# Substitutions in a minibinder against an Imperialibacter 2'-5' RNA ligase

The target was a 2'-5' RNA ligase from Imperialibacter, or possibly one domain of it. Its site combined a helical stretch from Lys58 to Phe66, the adjoining Val67 and Asp68, and a strand and loop running from Ile178 toward Trp190. The binder, a 77-residue helical protein, faced this surface with helices 1 and 2. All structures and binding effects described here were predicted by computation, and none was measured.

Target sequence: MVTYKIQIYPSQSITDYVRDRKTQILDEFGQYKFYNSHPHVSLFSFQADISHEHLITKALRETSVFVDSFDISLNGFAYLKSNRAIYLKIGNGSQVARINQLFYQKFRESAKSFGVRVIDPVFAKYPHMIIGSEFEQKAFLKIHQTFVDQKYKETFQVDQVRLLRDIGNGKNDSVEAIALLEKAAISLKWPEEKVWMVNEPQMSLFSHVA

Starting binder sequence: SVIELLIVFKDIILDERDPEAKKRLRKLFNEFRRIFRSGSGDETRIIEKFERLAEKFYKANGGKADIKKFIDIMKKF

Co-folded model of the target and the binder:
Amino acid sequence: MVTYKIQIYPSQSITDYVRDRKTQILDEFGQYKFYNSHPHVSLFSFQADISHEHLITKALRETSVFVDSFDISLNGFAYLKSNRAIYLKIGNGSQVARINQLFYQKFRESAKSFGVRVIDPVFAKYPHMIIGSEFEQKAFLKIHQTFVDQKYKETFQVDQVRLLRDIGNGKNDSVEAIALLEKAAISLKWPEEKVWMVNEPQMSLFSHVA
Amino acid sequence: SVIELLIVFKDIILDERDPEAKKRLRKLFNEFRRIFRSGSGDETRIIEKFERLAEKFYKANGGKADIKKFIDIMKKF
Repeated sequence: MVTYKIQIYPSQSITDYVRDRKTQILDEFGQYKFYNSHPHVSLFSFQADISHEHLITKALRETSVFVDSFDISLNGFAYLKSNRAIYLKIGNGSQVARINQLFYQKFRESAKSFGVRVIDPVFAKYPHMIIGSEFEQKAFLKIHQTFVDQKYKETFQVDQVRLLRDIGNGKNDSVEAIALLEKAAISLKWPEEKVWMVNEPQMSLFSHVA
Repeated sequence: SVIELLIVFKDIILDERDPEAKKRLRKLFNEFRRIFRSGSGDETRIIEKFERLAEKFYKANGGKADIKKFIDIMKKF
């Protein structure tokens, strides 16, 4: 069993900004969780048999037919006290969550049709972009003071969804990047799918990086 | 399957370098997705609807080679 993660990578300029902020924190406070991770927005994750990886990739390609490119708007820094985490907020988070719900639902239907067993899924109900987590309490408070007033607002277009694999060694291997088509100029939207979760995964802002 | 055919069309659109051809094919693809969502059950009938629509679209757009490519793919599928 391995962990598969479905993620969105931001533009290069946002990637550079986030990495610079991560380096700034590292230089003052030392090593921390997510310092080495590529900046990303998590959609969902699950465990599956690695022998089914080609079917998982196929299911994602099928799913991508139904989801057009969309925007993510980053809207400043926030923090979560429970695990001492710092992250960038998503201003259109409810829209991103609805798109993720459609994507996840279509993926589960396709994966099921190929006989892929999805184990312990985790769905990102509250999309965000992690900076770091599990800081010492004093460091967490200082980082909060440093970033809480910074007004970082940037929008990027999501034109790819990425499949990553963690075989238990703590490294996320890139399996595939699945392209999304740009929206047609006159949008004849797909009918909005009902929001349904037969069995809602354990929700956490940070469970997607496990 | 019909979804496999749609994946092929998606990849062709992504690779298209001519902006006007890309726009035409994207419009046709949107209609294919609509037909697929409204269709029930029979993949053969769905593909026949795709083909009929693509033939009409081909004629309406002056017989463009990019649309002809979609038609030819459906005939082989």

Each mutant was made from, and compared with, the best design so far, called the template.

## The paired binding helices

With I3S/R26V, predicted binding fell sharply. In the template, binder Ile3 lay against target Glu62, while binder Arg26 formed a salt bridge with target Asp68, hydrogen-bonded to the Glu182 backbone and rested on Leu181 and Ala184. Serine offers little nonpolar surface, and valine has neither arginine's reach nor its charge. No reliable pose emerged, so the new contacts were unknown.

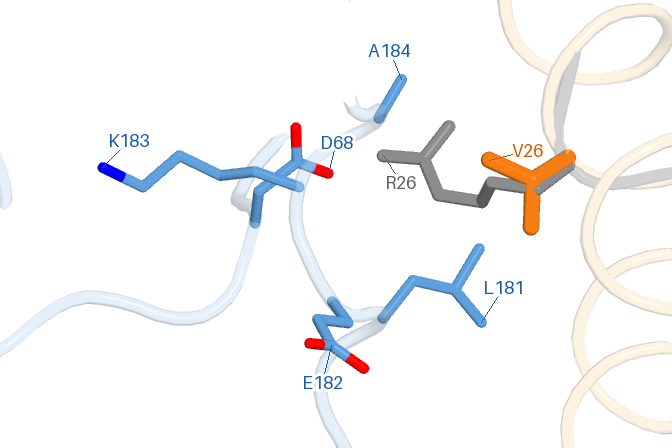
R26V laid onto the template's pose near target Asp68 and Leu181 to Ala184, with the old side chain gray, the new one orange and target residues blue. Dashes in these pictures mark polar contacts in a single prediction; some don't hold up in repeat predictions, and the text doesn't count them.

Variant E4N/F29W behaved in the model as a weaker binder. Asn4 gave up the salt bridge from Glu4 to target Lys58, and Trp29 kept the contact of Phe29 with target Leu181 but not with Val65. The binder shifted, bringing its Asn30 against target Lys183 and separating its Arg26 from Asp68, Glu182 and Ala184. These lost polar contacts may have contributed.

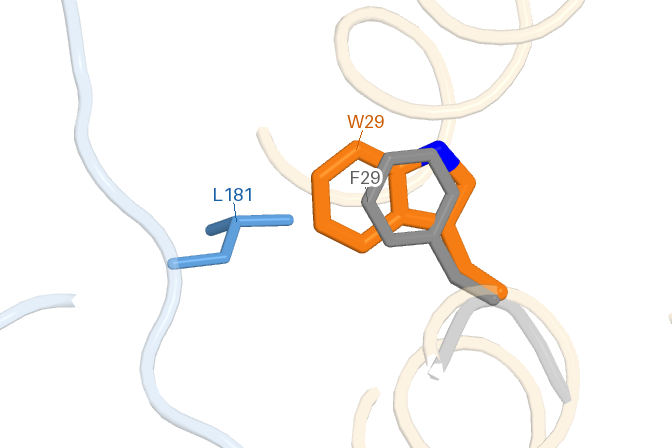
F29W beside target Leu181, with the old binder laid onto the new pose.

L6W/N30W/R33L/R37I was expected to weaken binding greatly. Binder Leu6 had covered target Val65, and Arg33 had paired with target Asp68 and hydrogen-bonded to the Val65 backbone, whereas Asn30 and Arg37 only grazed the target. Leucine cannot supply those polar bonds, and the tryptophans may have been too bulky, but the mutant gave no dependable pose in which to check this.

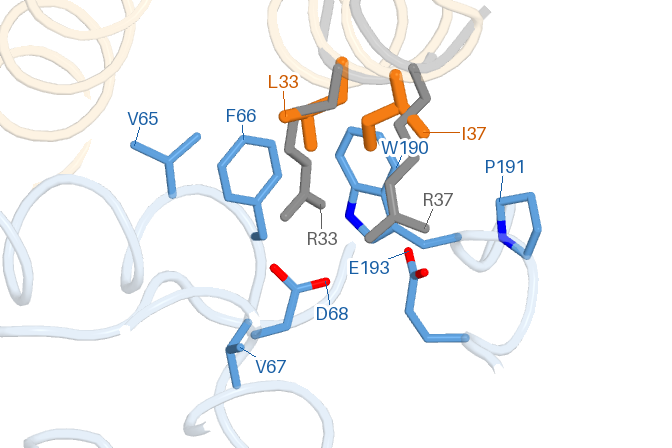
R37I and R33L laid onto the template's pose, near target Val65 to Asp68, Trp190, Pro191 and Glu193.

The I7V/N30D complex was predicted to be tighter than that of the template. Ile7 had contacted target Arg61 and Glu62; in a shifted pose, the smaller Val7 met Glu62 and Val65, and binder Lys10 also reached Val65. Asp30, like the asparagine before it, only brushed target Ala184. Better seating of helix 1 on the nonpolar Val65 was a plausible cause, although neither substitution was tested alone. This mutant became the template.

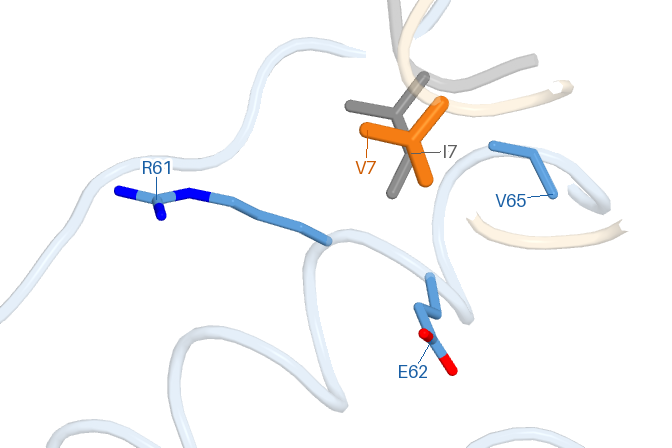
I7V with target Arg61, Glu62 and Val65.

Bearing I3F/E4R/F29H/R33Y, the binder was predicted to bind far less strongly, and it could not be placed with confidence. The substitutions enlarged Ile3, which lay on target Glu62 and Phe66, and put a more polar ring in place of Phe29, which lay on target Leu181. They also removed the charges that had paired binder Glu4 with target Lys58 and binder Arg33 with target Asp68.

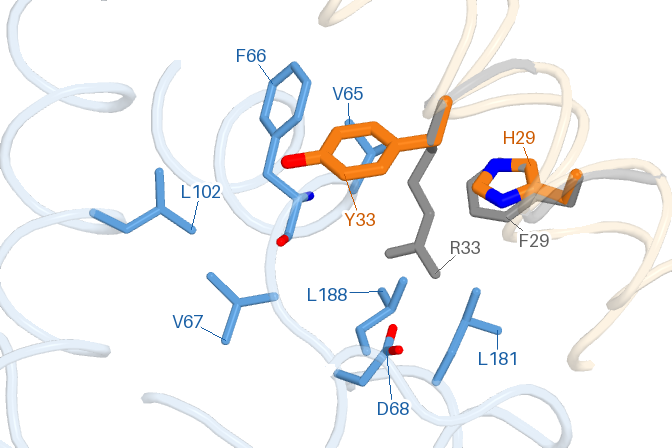
R33Y and F29H laid onto the template's pose, near target Val65 to Asp68, Leu102, Leu181 and Leu188.

## The scaffold and the contacts around Leu181 and Asp68

With D15N/I35A/G39S/I73T, predicted binding stayed about the same. None of these binder positions held a steady contact with the target before or after, which probably explained the tolerance. Binder Phe29 regained its contact with target Val65, without evident benefit, and the template was retained.

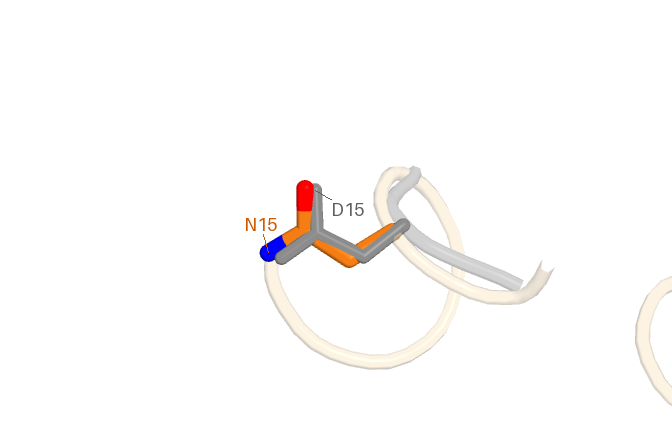
D15N, with the old binder laid onto the new pose and no target residue close enough to draw.

Variant E4K/R26H was modelled as a severely compromised binder. Lys4 lost the salt bridge to target Lys58 and only skimmed Glu62. In the shifted pose, His26 preserved the hydrogen bond to the target Glu182 backbone and the contacts with Leu181 and Ala184, but not the pairing with Asp68. Retaining the loop contacts apparently could not offset the lost charge pairs.

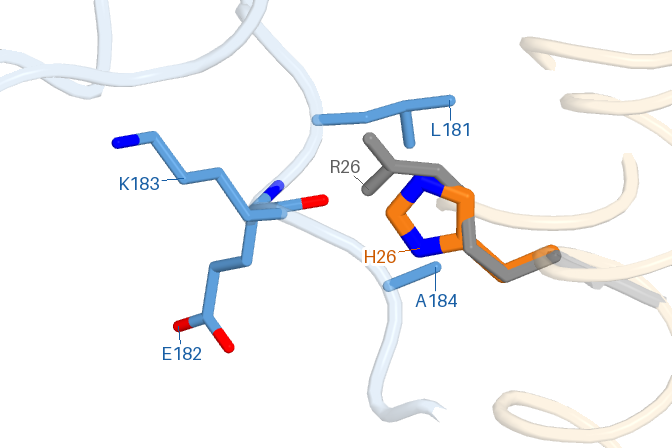
R26H beside target Leu181 to Ala184, with the old binder laid onto the new pose.

The prediction for L14F/F29Y/R33P/F36H was much weaker binding. Phe14 added target Asp159 and Gln160 to the Ala179 and Leu181 contacts of Leu14, and Tyr29 stayed on Leu181. However, Pro33 lost the arginine's bonds to target Val65 and Asp68, and His36 no longer touched target Phe66. Proline may also have distorted helix 2. As the pose moved, binder Val7 left Val65, and binder Arg26 left Asp68 and Ala184.

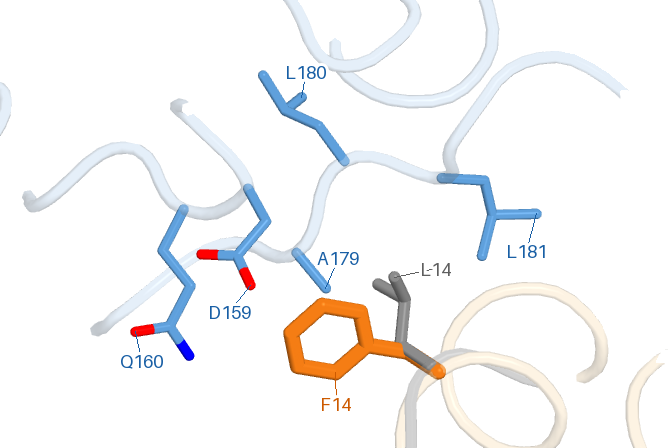
L14F near target Asp159, Gln160 and Ala179 to Leu181, with the old binder laid onto the new pose.

The computed K10E/D30E complex was far less tight than that of the template. Glu10 kept the hydrogen bond to target Ser64 and the contact with Leu181, but lost the lysine's contact with Val65 and its bond to the Ala179 backbone; a carboxylate cannot donate to a backbone carbonyl. The longer Glu30 reached target Ala184 but came close to Asp68, probably causing repulsion. Binder Val7 also left Val65.

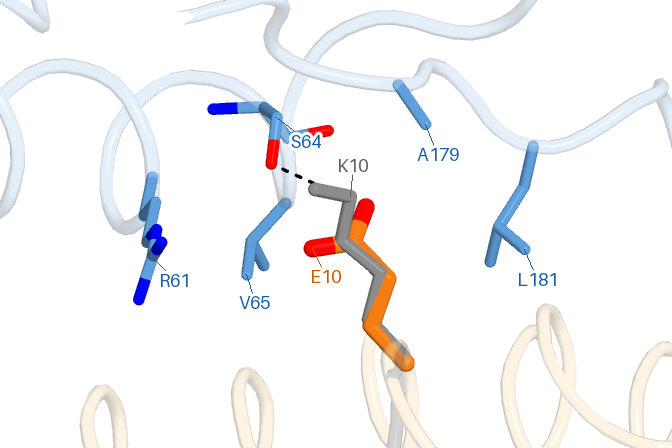
K10E near target Arg61, Ser64, Val65, Ala179 and Leu181, with the old binder laid onto the new pose.

Carrying I13T/R33V, the binder had a much lower predicted affinity. Thr13 still touched target Leu181, as Ile13 had, but Val33 made neither the salt bridge to target Asp68 nor the hydrogen bond to the Val65 backbone. The pose shifted, drawing binder Val7 and Lys10 off Val65. New packing of binder Glu4 on target Lys58, and of binder Arg37 on target Phe66, evidently did not compensate.

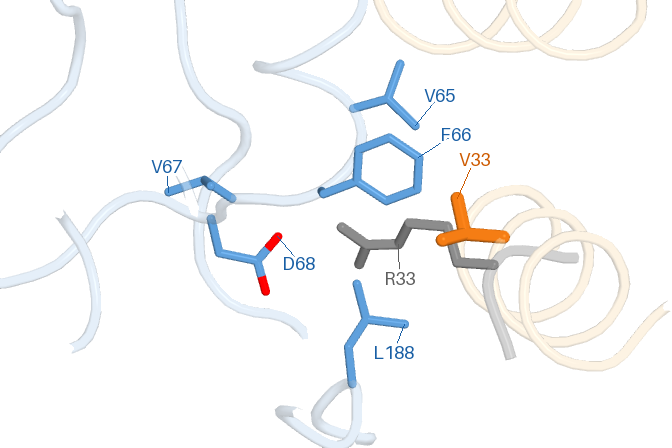
R33V with target Val65 to Asp68 and Leu188.

With L6F/R26V, modelled binding dropped steeply. Phe6 remained on target Val65, as Leu6 had, although binder Val7 lost that contact in the altered pose. Of the arginine's target partners, Val26 retained only Ala184. R26V had now appeared in two poor mutants with different companions, which cast suspicion on it without isolating it.

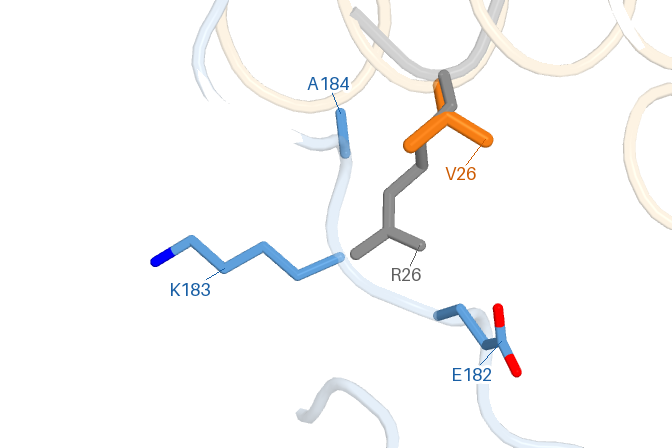
R26V near target Glu182, Lys183 and Ala184, with the old binder laid onto the new pose.

Variant I3T/R26E behaved computationally as a greatly impaired binder. Thr3 kept the isoleucine's contact with target Glu62 but not with Phe66. Glu26 held no lasting contact at all, as might be expected of an acid replacing the partner of target Asp68. The binder moved, and its Val7 and Lys10 came away from target Val65.

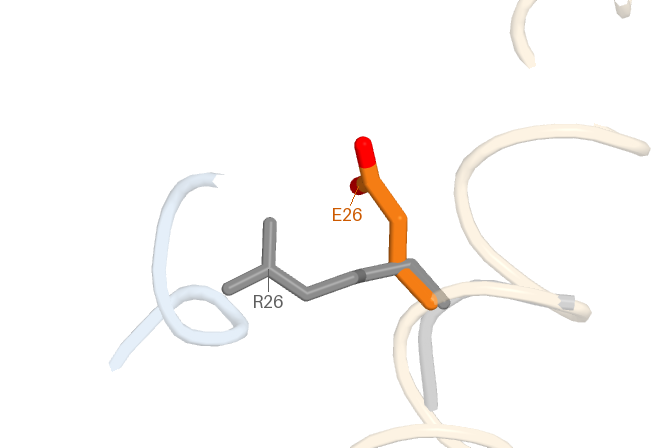
R26E, with the old binder laid onto the new pose and no target residue near enough to draw.

## Helix 2 along Phe66 and Asp68

F36Y/R37L/K49L/K76S was predicted to strengthen binding. Tyr36 preserved the contact of Phe36 with target Phe66, and Leu37 joined it there, whereas Arg37 had made no steady contact. With the accompanying shift, binder Arg33 also settled on Phe66 and binder Phe29 on target Val65. Positions 49 and 76 stayed clear of the target. Fuller burial of the Phe66 ring was the likeliest explanation, though no single substitution could be credited. This mutant became the template.

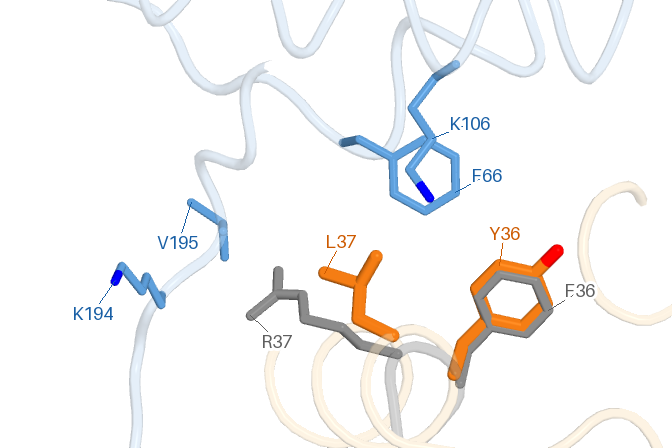
R37L and F36Y near target Phe66, Lys106, Lys194 and Val195, with the old binder laid onto the new pose.

The I13S/R33Q complex was computed to be much looser than that of the new template. Ser13 scarcely reached target Leu181, on which Ile13 had rested. In the shifted pose, Gln33 kept the hydrogen bond to the target Val65 backbone but lost the Asp68 salt bridge and the Phe66 contact, suggesting that a neutral donor replaced only part of what arginine did.

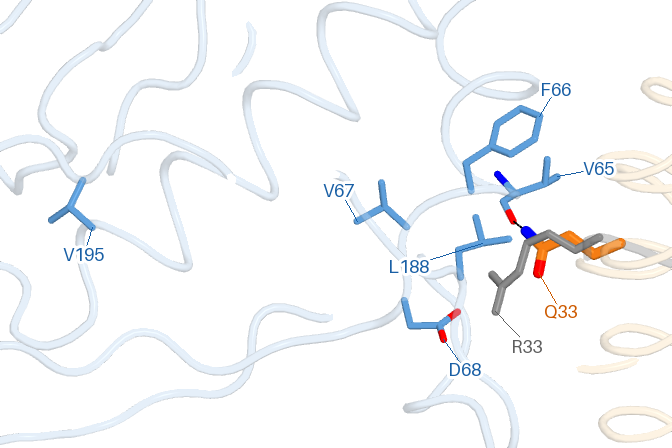
R33Q with target Val65 to Asp68, Leu188 and Val195.

Bearing R26W/R33Q, the binder was expected to hold the target far more weakly. Trp26 spread over target Leu181 to Ala184 and kept the Glu182 backbone bond, while Gln33 again kept only its bond to Val65. The binder shifted and gained contacts with target Ser64, Ala179 and Leu188, but neither new side chain paired with Asp68. Added packing apparently did not substitute for charge complementarity.

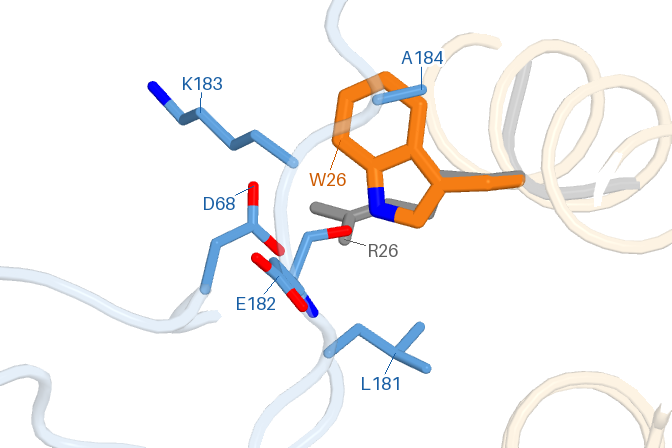
R26W near target Asp68 and Leu181 to Ala184, with the old binder laid onto the new pose.

## The overall interface

The best design carried I7V/N30D/F36Y/R37L/K49L/K76S and was predicted to bind far better than the starting binder. Its confidently modelled interface also placed binder Lys27 on target Leu188 and binder Glu31 on target Trp190.

Final binder sequence: SVIELLVVFKDIILDERDPEAKKRLRKLFDEFRRIYLSGSGDETRIIELFERLAEKFYKANGGKADIKKFIDIMKSF

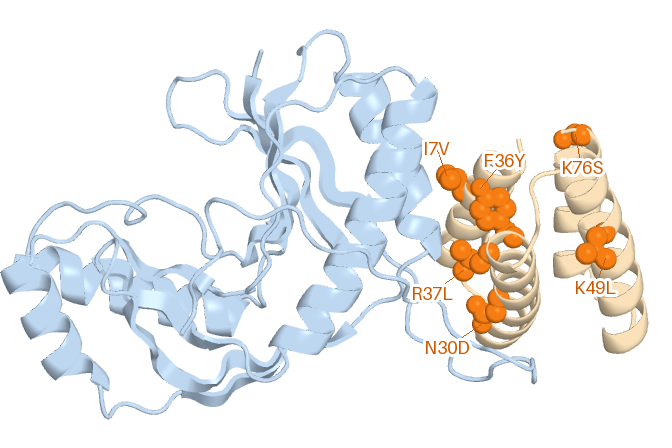
The whole final complex, with the target pale blue, the binder pale orange and side chains that differ from the start as orange spheres.

Because substitutions always came in groups, preferences at single positions remained inferences. The predictions most consistently favored arginine at binder positions 26 and 33, long enough to pair with target Asp68 while bonding to the target backbone. They also favored Glu4 opposite target Lys58, and Lys10 as a donor to target Ser64 and the Ala179 backbone.

Around these polar anchors, the models favored nonpolar cover: binder Leu6, Val7 and Phe29 on target Val65; binder Ile13, Leu14 and Phe29 on target Leu181; and binder Ile3, an aromatic residue at 36 and Leu37 on target Phe66. They argued against replacing either arginine, reversing the charge at binder position 4 or 10, extending an acid toward target Asp68, putting proline in helix 2, or placing small polar residues at binder positions 3 and 13.